A tryptophan on a helix, set among tyrosine, leucine, phenylalanine and arginine side chains, marks this site on a PD-(D/E)XK nuclease domain-containing protein from Thermaceae. The designed partner is a 91-residue minibinder. All structures and outcomes here are computed predictions, plausible but untested by experiment.

Target sequence: MSASLRERIKFLLEQILKNCGLNDYVVQEEYLSPLGSAIRETGRRVDIAVLRKENGELKPYLYIECKEQKTSGSAEDKLFRALEEAKRDRLLGVHSIVVFSGAGFRQSYERWAMVEGFVREEYADLWFKRFFCRE

Starting binder: MKKEVKVGNVTVTMELEGNLLAVELDSPKNRAVFLGVDKDLMLKKLEEGDKPQFNAGRFVKYFLTEEGKKAFEEIRKVVLEFVKEYNKAQQ

The two are predicted to dock like this:
Amino acid sequence: MSASLRERIKFLLEQILKNCGLNDYVVQEEYLSPLGSAIRETGRRVDIAVLRKENGELKPYLYIECKEQKTSGSAEDKLFRALEEAKRDRLLGVHSIVVFSGAGFRQSYERWAMVEGFVREEYADLWFKRFFCRE
Amino acid sequence: MKKEVKVGNVTVTMELEGNLLAVELDSPKNRAVFLGVDKDLMLKKLEEGDKPQFNAGRFVKYFLTEEGKKAFEEIRKVVLEFVKEYNKAQQ
């Protein structure tokens, strides 16, 4: 059984929203953001988007990027890009986080990511509970 | 150890157990969560004047205003003092 990080996080999120009785959210994968991208004129596809019903419309509420690296390599630049996209999302009024997993990140890079507010997969349950359920 | 402090209209809830620091920012229409897994690294960054990304979401626009900049600095200080308090209690 080797579900992707995105699949594991989507499942976790949907279970938490259900368990907390939160019915005004819709979860979508590979969501084309109406906010566009920091650098791509064709737009930005977000791994997981949480939409919230506001005044009868579904609007982006939280974006989640999932970055998994099982072996060490040069993927660290992609985390910097993910952070810049998340910062843009936040400036435009959408919550935005990056969830990361895997043994391939150097320890110093993981520590940097945590200070910058990335969320390790093993702490995603706690993060969603505190954010959505106040727990 | 858990503590709640209000900075203007923002409620700052802090919890620290072992090395895991959780900080929640809550206001009438906005919420942010930060999880820091290395309290000693966080202490060092906070002492240096760094402000951890709280995954602030909609708070980012507020924190860029003059009022918000002052609030964010106060939040940094409150979190810094909380971590120091925790460390002292562990001695």

The binder's fourth strand lies against that tryptophan, Trp127, and forms a backbone hydrogen bond to it. Acidic binder residues meet target Arg111, Arg130 and Arg134, while the binder's second helix reaches target Arg90 and Leu91. Each step mutates the reference, the best binder so far, and mutations carry forward only where stated.

The first step, D38Y, replaces a loop aspartate that forms a salt bridge with target Arg111. Benchmarked against the reference, the variant ranks lower for predicted binding. Tyrosine still rests against the arginine but cannot pair with its charge, which probably explains the loss.

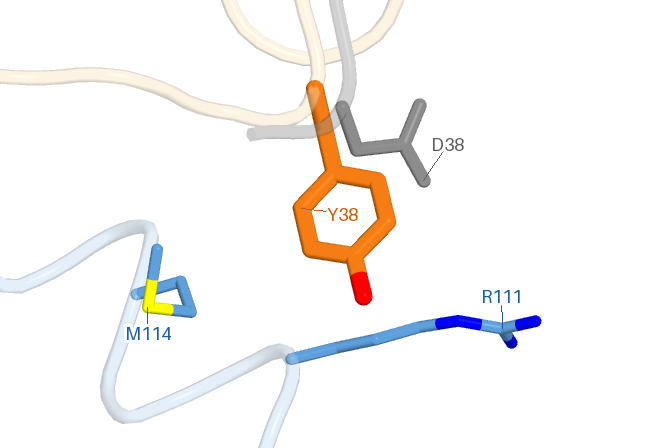
D38Y near target Arg111 and Met114, with the old side chain gray, the new one orange and target residues blue. These views use one predicted model apiece and draw its polar contacts as dashes; a bond that most other predictions lack is treated as absent in the text.

L41E changes a first-helix leucine lying against target Arg111 and Val115. In this variant the binder's modelled hold is stronger, and it becomes the reference. Glutamate touches the same two residues without forming a salt bridge, so its contacts leave the gain unexplained.

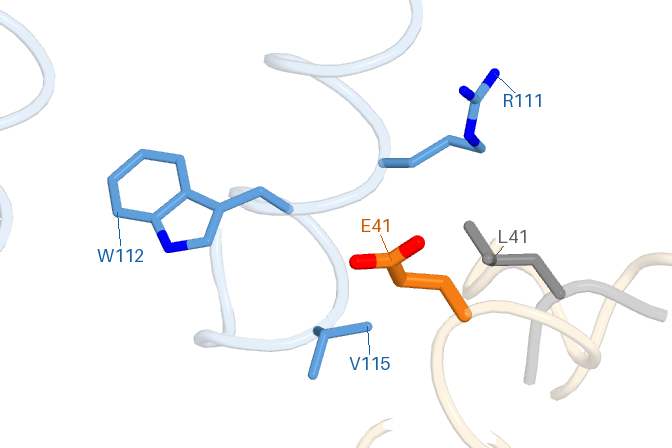
L41E beside target Arg111, Trp112 and Val115.

N9D alters a loop residue with no lasting target contact. Computed affinity matches that of the reference, which stays in place. The aspartate likewise remains clear of the target.

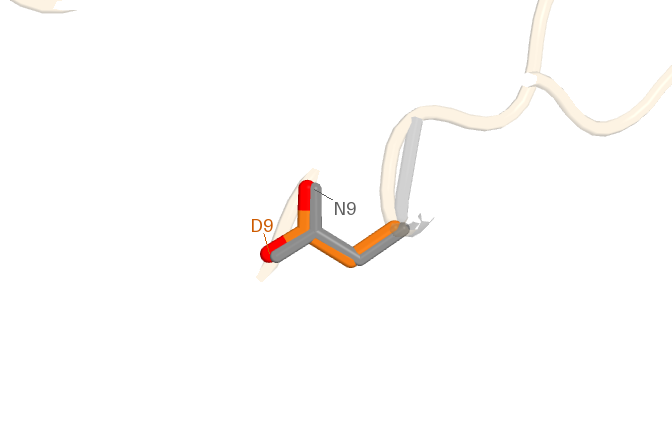
N9D, with no target residue close enough to draw.

In E15N/V37I/K61L/L64D, binder Glu15 starts out paired with target Arg130, Val37 against Met114 and Val115, Lys61 against Gly93, and Leu64 grazing Leu91. If these mutations are made, binding is expected to be poorer. Binder Asn15 and Asp64 make no steady contact, and Ile37 and Leu61 only faint ones. The missing salt bridge is one possible cause among several.

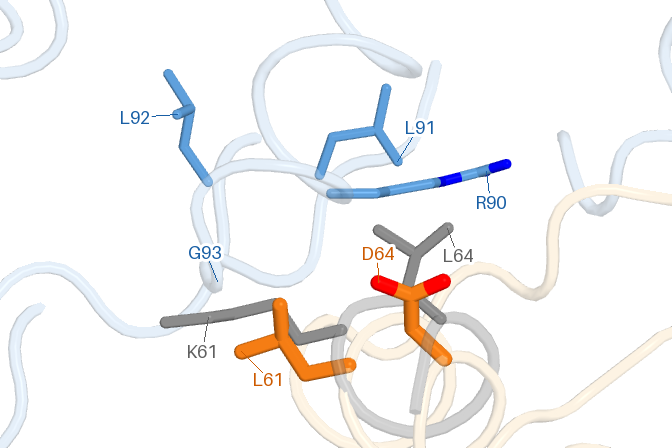
K61L/L64D near target Arg90, Leu91, Leu92 and Gly93.

D38H/G57S/R58L/V60I changes the aspartate beside target Arg111 and three residues along the target's Arg90 to His95 stretch. Of these, binder Arg58 also pairs with target Glu54 and hydrogen-bonds to Gly93 and His95. The set is predicted to make a far looser binder. Leucine keeps some packing but loses those polar links, and histidine removes a negative charge near Arg111. Either loss could contribute.

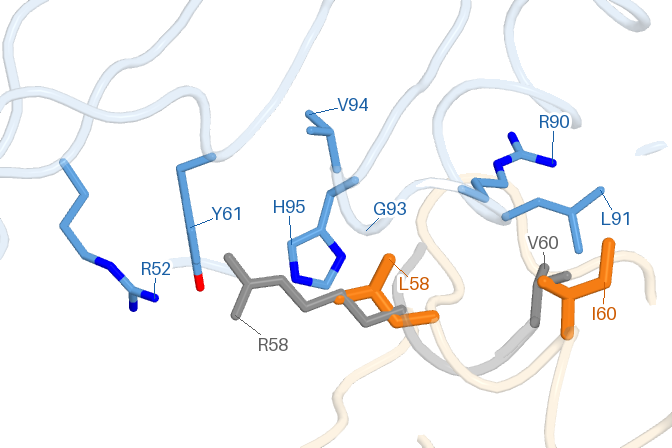
R58L/V60I among target Arg52, Tyr61, Arg90, Leu91, Gly93 and His95.

Q53K replaces a loop glutamine that just brushes target Val115. Applied to the reference, it strongly disfavors modelled binding. Lysine gains a salt bridge with target Glu116, yet binder Leu35, Val37 and Asp38 lose their packing against target Tyr123, Val115 and Arg111. The new ion pair may come at the expense of fit elsewhere.

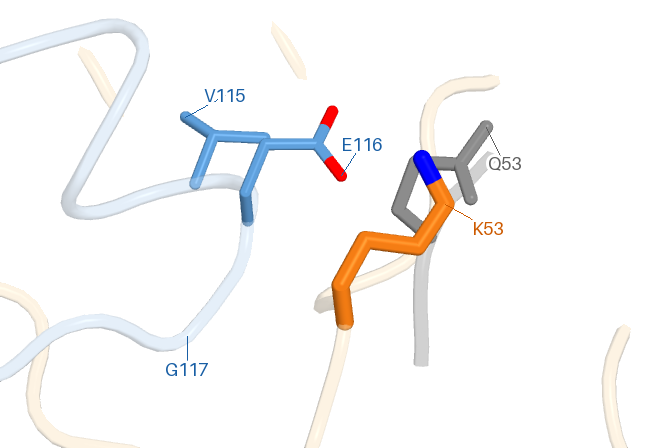
Q53K beside target Val115, Glu116 and Gly117.

Before L20I/E41V/Q53L/N55S, binder Leu20 and Gln53 graze target Tyr123 and Val115, Glu41 lies on target Arg111 and Val115, and Asn55 has a backbone hydrogen bond with target Arg90. Against the reference, the variant ranks higher for predicted binding, and all four mutations carry forward. Binder Ser55 adds a side-chain hydrogen bond to Arg90, Val41 and Ile20 keep the earlier contacts, and Leu53 disengages. Binder Asp38 also regains its salt bridge. No single mutation can take the credit.

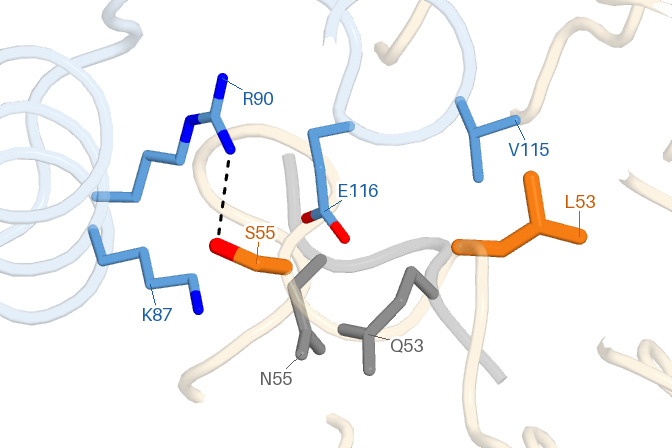
N55S/Q53L near target Lys87, Arg90, Val115 and Glu116.

E24K/D26W/K45E/K61E replaces the acids paired with target Arg130 and Arg134, and the lysines resting on target Val115 and Leu91. The variant's computed hold is far weaker. No reliable bound arrangement emerges, plausibly because both arginines lose acidic partners and one would face a lysine.

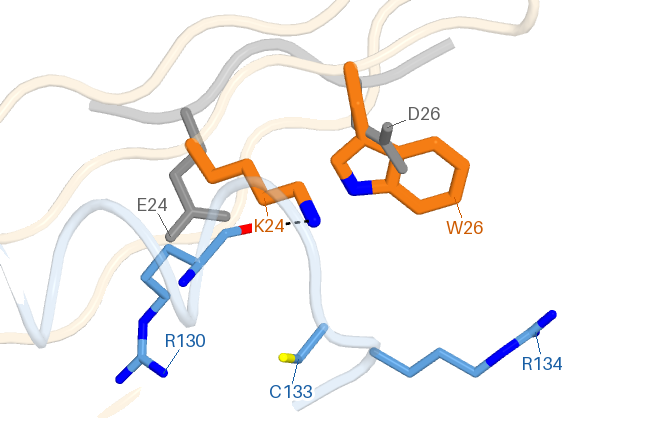
E24K/D26W with target Arg130, Cys133 and Arg134.

L35A shortens a loop leucine nestled against target Tyr123, Leu126 and Trp127. Predicted affinity falls sharply relative to the reference. Alanine still touches the latter two but no longer reaches the tyrosine, suggesting that this hydrophobic patch needs a larger side chain to cover it.

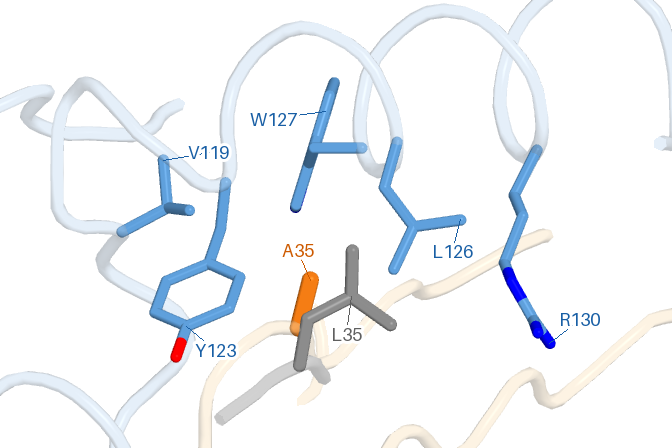
L35A against target Tyr123, Leu126 and Trp127.

V60W enlarges a second-helix valine that sits on target Arg90 and Leu91. If it is made, binding is expected to be much poorer. Tryptophan retains only the leucine contact, and packing changes around binder Leu35 to Asp38. The ring is probably too bulky for this seat.

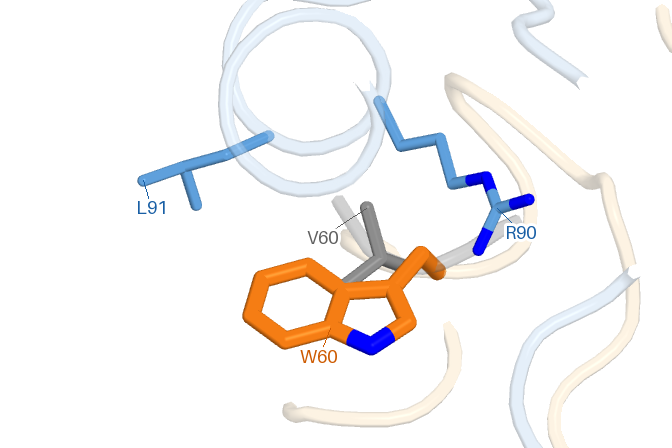
V60W beside target Arg90 and Leu91.

D38N puts an amide in place of the carboxylate paired with target Arg111. This is predicted to make the binder far looser. Asparagine only skims the arginine. Since the two side chains are nearly the same size, charge is the likely difference.

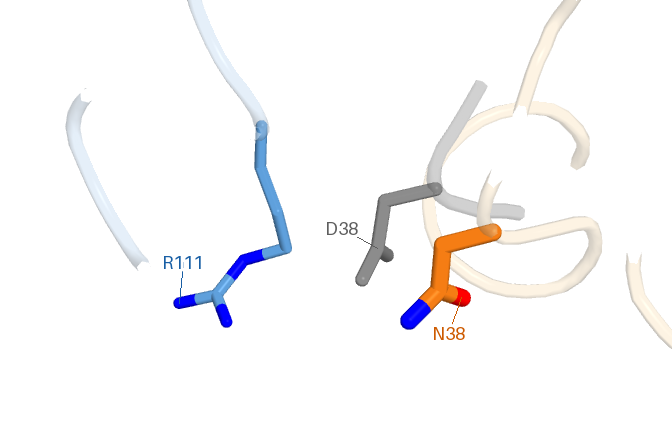
D38N beside target Arg111.

S55D replaces the serine whose backbone and side chain both hydrogen-bond with target Arg90. Applied to the reference, it favors computed binding and is kept. Aspartate preserves the backbone bond and now touches target Lys87. Attraction to these basic neighbors may outweigh repulsion from target Glu116, although no salt bridge appears.

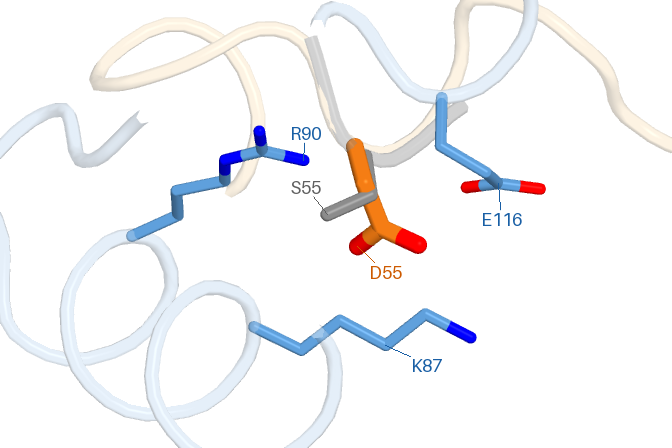
S55D among target Lys87, Arg90 and Glu116.

In D26S/V33I/V41E/K61L, the outgoing residues respectively pair with target Arg134, cover Trp127, Arg130 and Phe131, touch Arg111 and Val115, and rest on Leu92. Compared with the reference, the variant ranks lower for predicted binding. Binder Ser26 loses the salt bridge, Ile33 keeps valine's contacts, Glu41 pairs with target Arg111, and Leu61 moves to target Leu91. The new ion pair apparently fails to offset the other changes.

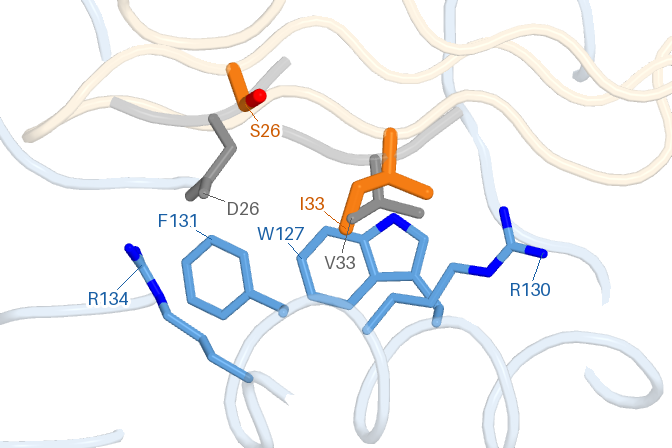
V33I/D26S along target Trp127, Arg130, Phe131 and Arg134.

K29N removes the charge from a loop lysine that has no stable partner on the target. The modelled hold is essentially unchanged, and the reference stands. Asparagine finds no partner either.

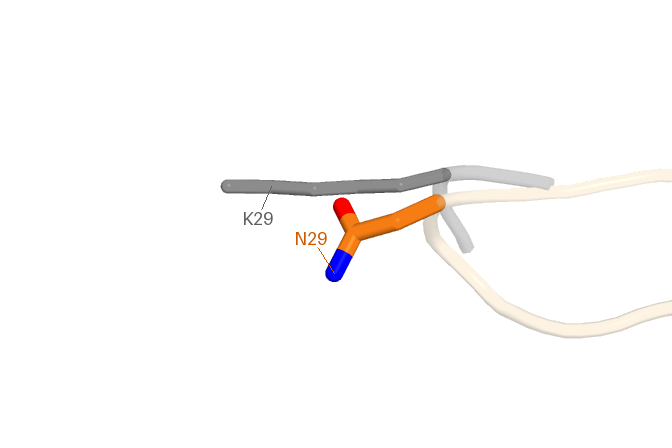
K29N, with no target residue near enough to show.

K61M replaces the lysine lying against target Leu92. Computed affinity drops steeply. Methionine settles on target Leu91 instead, and binder Phe34 loses touch with target Glu116. The lysine's charge may matter, but these contacts do not explain so large an effect.

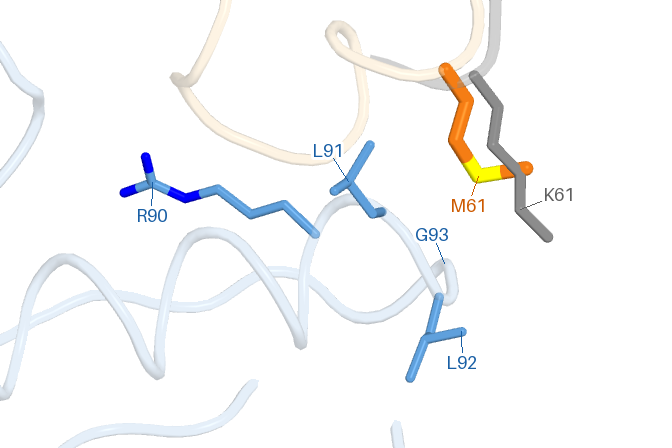
K61M near target Arg90, Leu91, Leu92 and Gly93.

E24D/R31E/F34Y/L35M alters the glutamate paired with target Arg130, the arginine bonded to that residue's backbone, the phenylalanine on target Glu116 and Gly117, and the leucine beside target Trp127. With these mutations, binding is expected to be much poorer. The binder cannot be placed with confidence, so the cause remains unassigned.

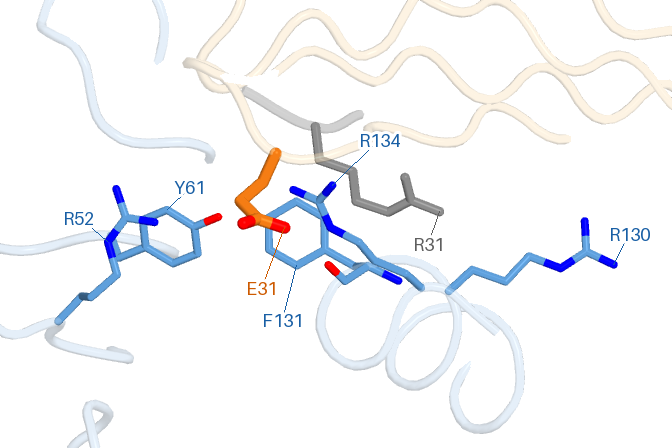
R31E, laid onto the earlier design's pose, near target Arg52, Tyr61, Arg130, Phe131 and Arg134.

E24R/K29Q/V33N/G57T changes the same glutamate, the free loop lysine, the valine over target Trp127 and Phe131, and a glycine grazing target Arg90 and His95. The result is predicted to be a far looser binder. The pose shifts, and binder Arg24, Asn33 and Thr57 make new hydrogen bonds while Gln29 stays free. These probably cannot repay a lost salt bridge and a polar amide placed against aromatic rings.

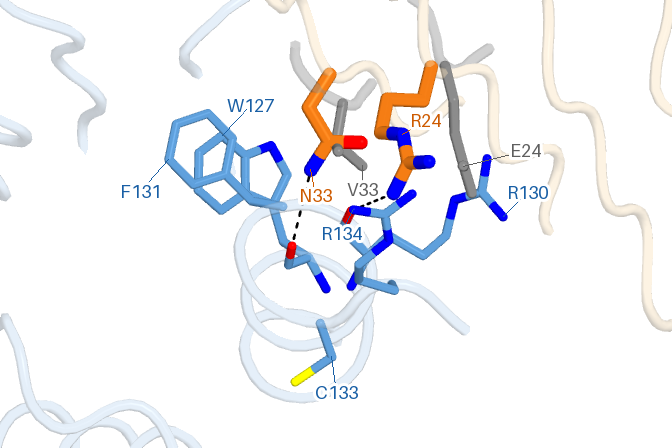
V33N/E24R beside target Trp127, Arg130, Phe131 and Arg134.

D26E/L35A/D38L/K61E changes residues that contact target Arg134, the Trp127 patch, Arg111 and Leu92, respectively. Applied to the reference, it heavily disfavors predicted binding. No dependable pose is found. L35A is costly alone and may well contribute here.

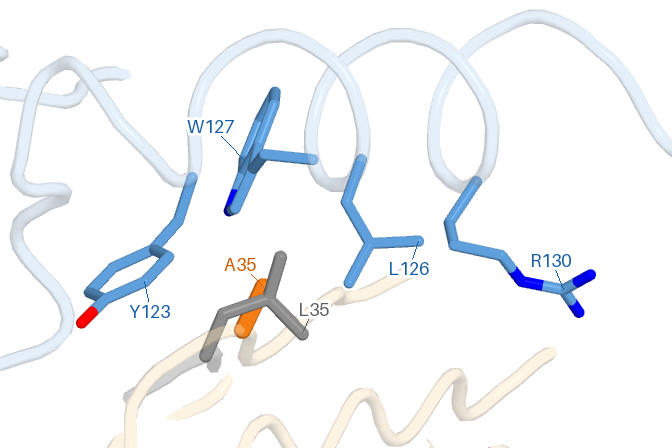
L35A with target Tyr123, Leu126, Trp127 and Arg130.

V37A trims a loop valine resting on target Val115. Benchmarked against the reference, it ranks far lower for computed binding. Alanine merely brushes target Met114, and although binder Met42 now touches Val115, the branched side chain's packing seems hard to replace.

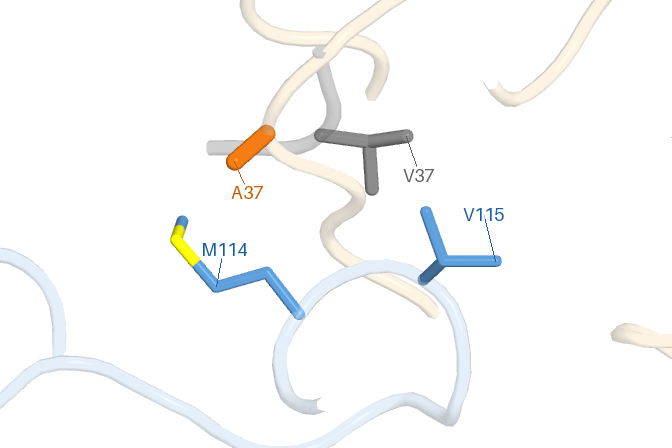
V37A beside target Met114 and Val115.

The best design overall carries L20I/L41V/Q53L/N55D. It ranks far above the start for predicted binding, and its interface is modelled with confidence.

Final binder: MKKEVKVGNVTVTMELEGNILAVELDSPKNRAVFLGVDKDVMLKKLEEGDKPLFDAGRFVKYFLTEEGKKAFEEIRKVVLEFVKEYNKAQQ

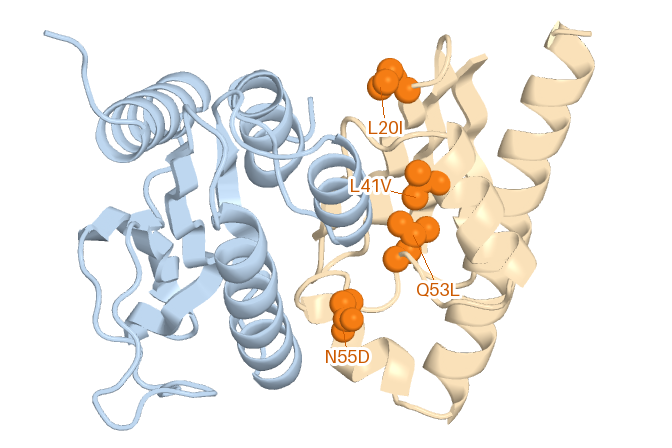
The final complex, with the target pale blue, the binder pale orange and side chains that differ from the start as orange spheres.

The predictions favor a binder with a closely fitted hydrophobic center: Leu35 on target Tyr123, Leu126 and Trp127, Val37 on target Val115, and probably a nonpolar residue at position 33, whose backbone bonds to Trp127. Around it they favor acids facing the target's basic residues. Single mutations support binder Asp38 near target Arg111 and Asp55 near target Lys87 and Arg90. The case for binder Glu15 and Glu24 at target Arg130, and Asp26 at target Arg134, rests on combined mutations, as does that for the hydrogen-bonding binder residues Arg31 and Arg58. Beside target Leu91 and Leu92, the preferred binder residues are a compact Val60 and Lys61, while loop positions 9 and 29 tolerate the changes tried.

The same predictions argue against shrinking binder Leu35 or Val37, neutralizing Asp38, or introducing a bulky ring at 60, methionine at 61 or lysine at 53. A new salt bridge or hydrogen bond is no assurance of better predicted binding when existing contacts are lost alongside it.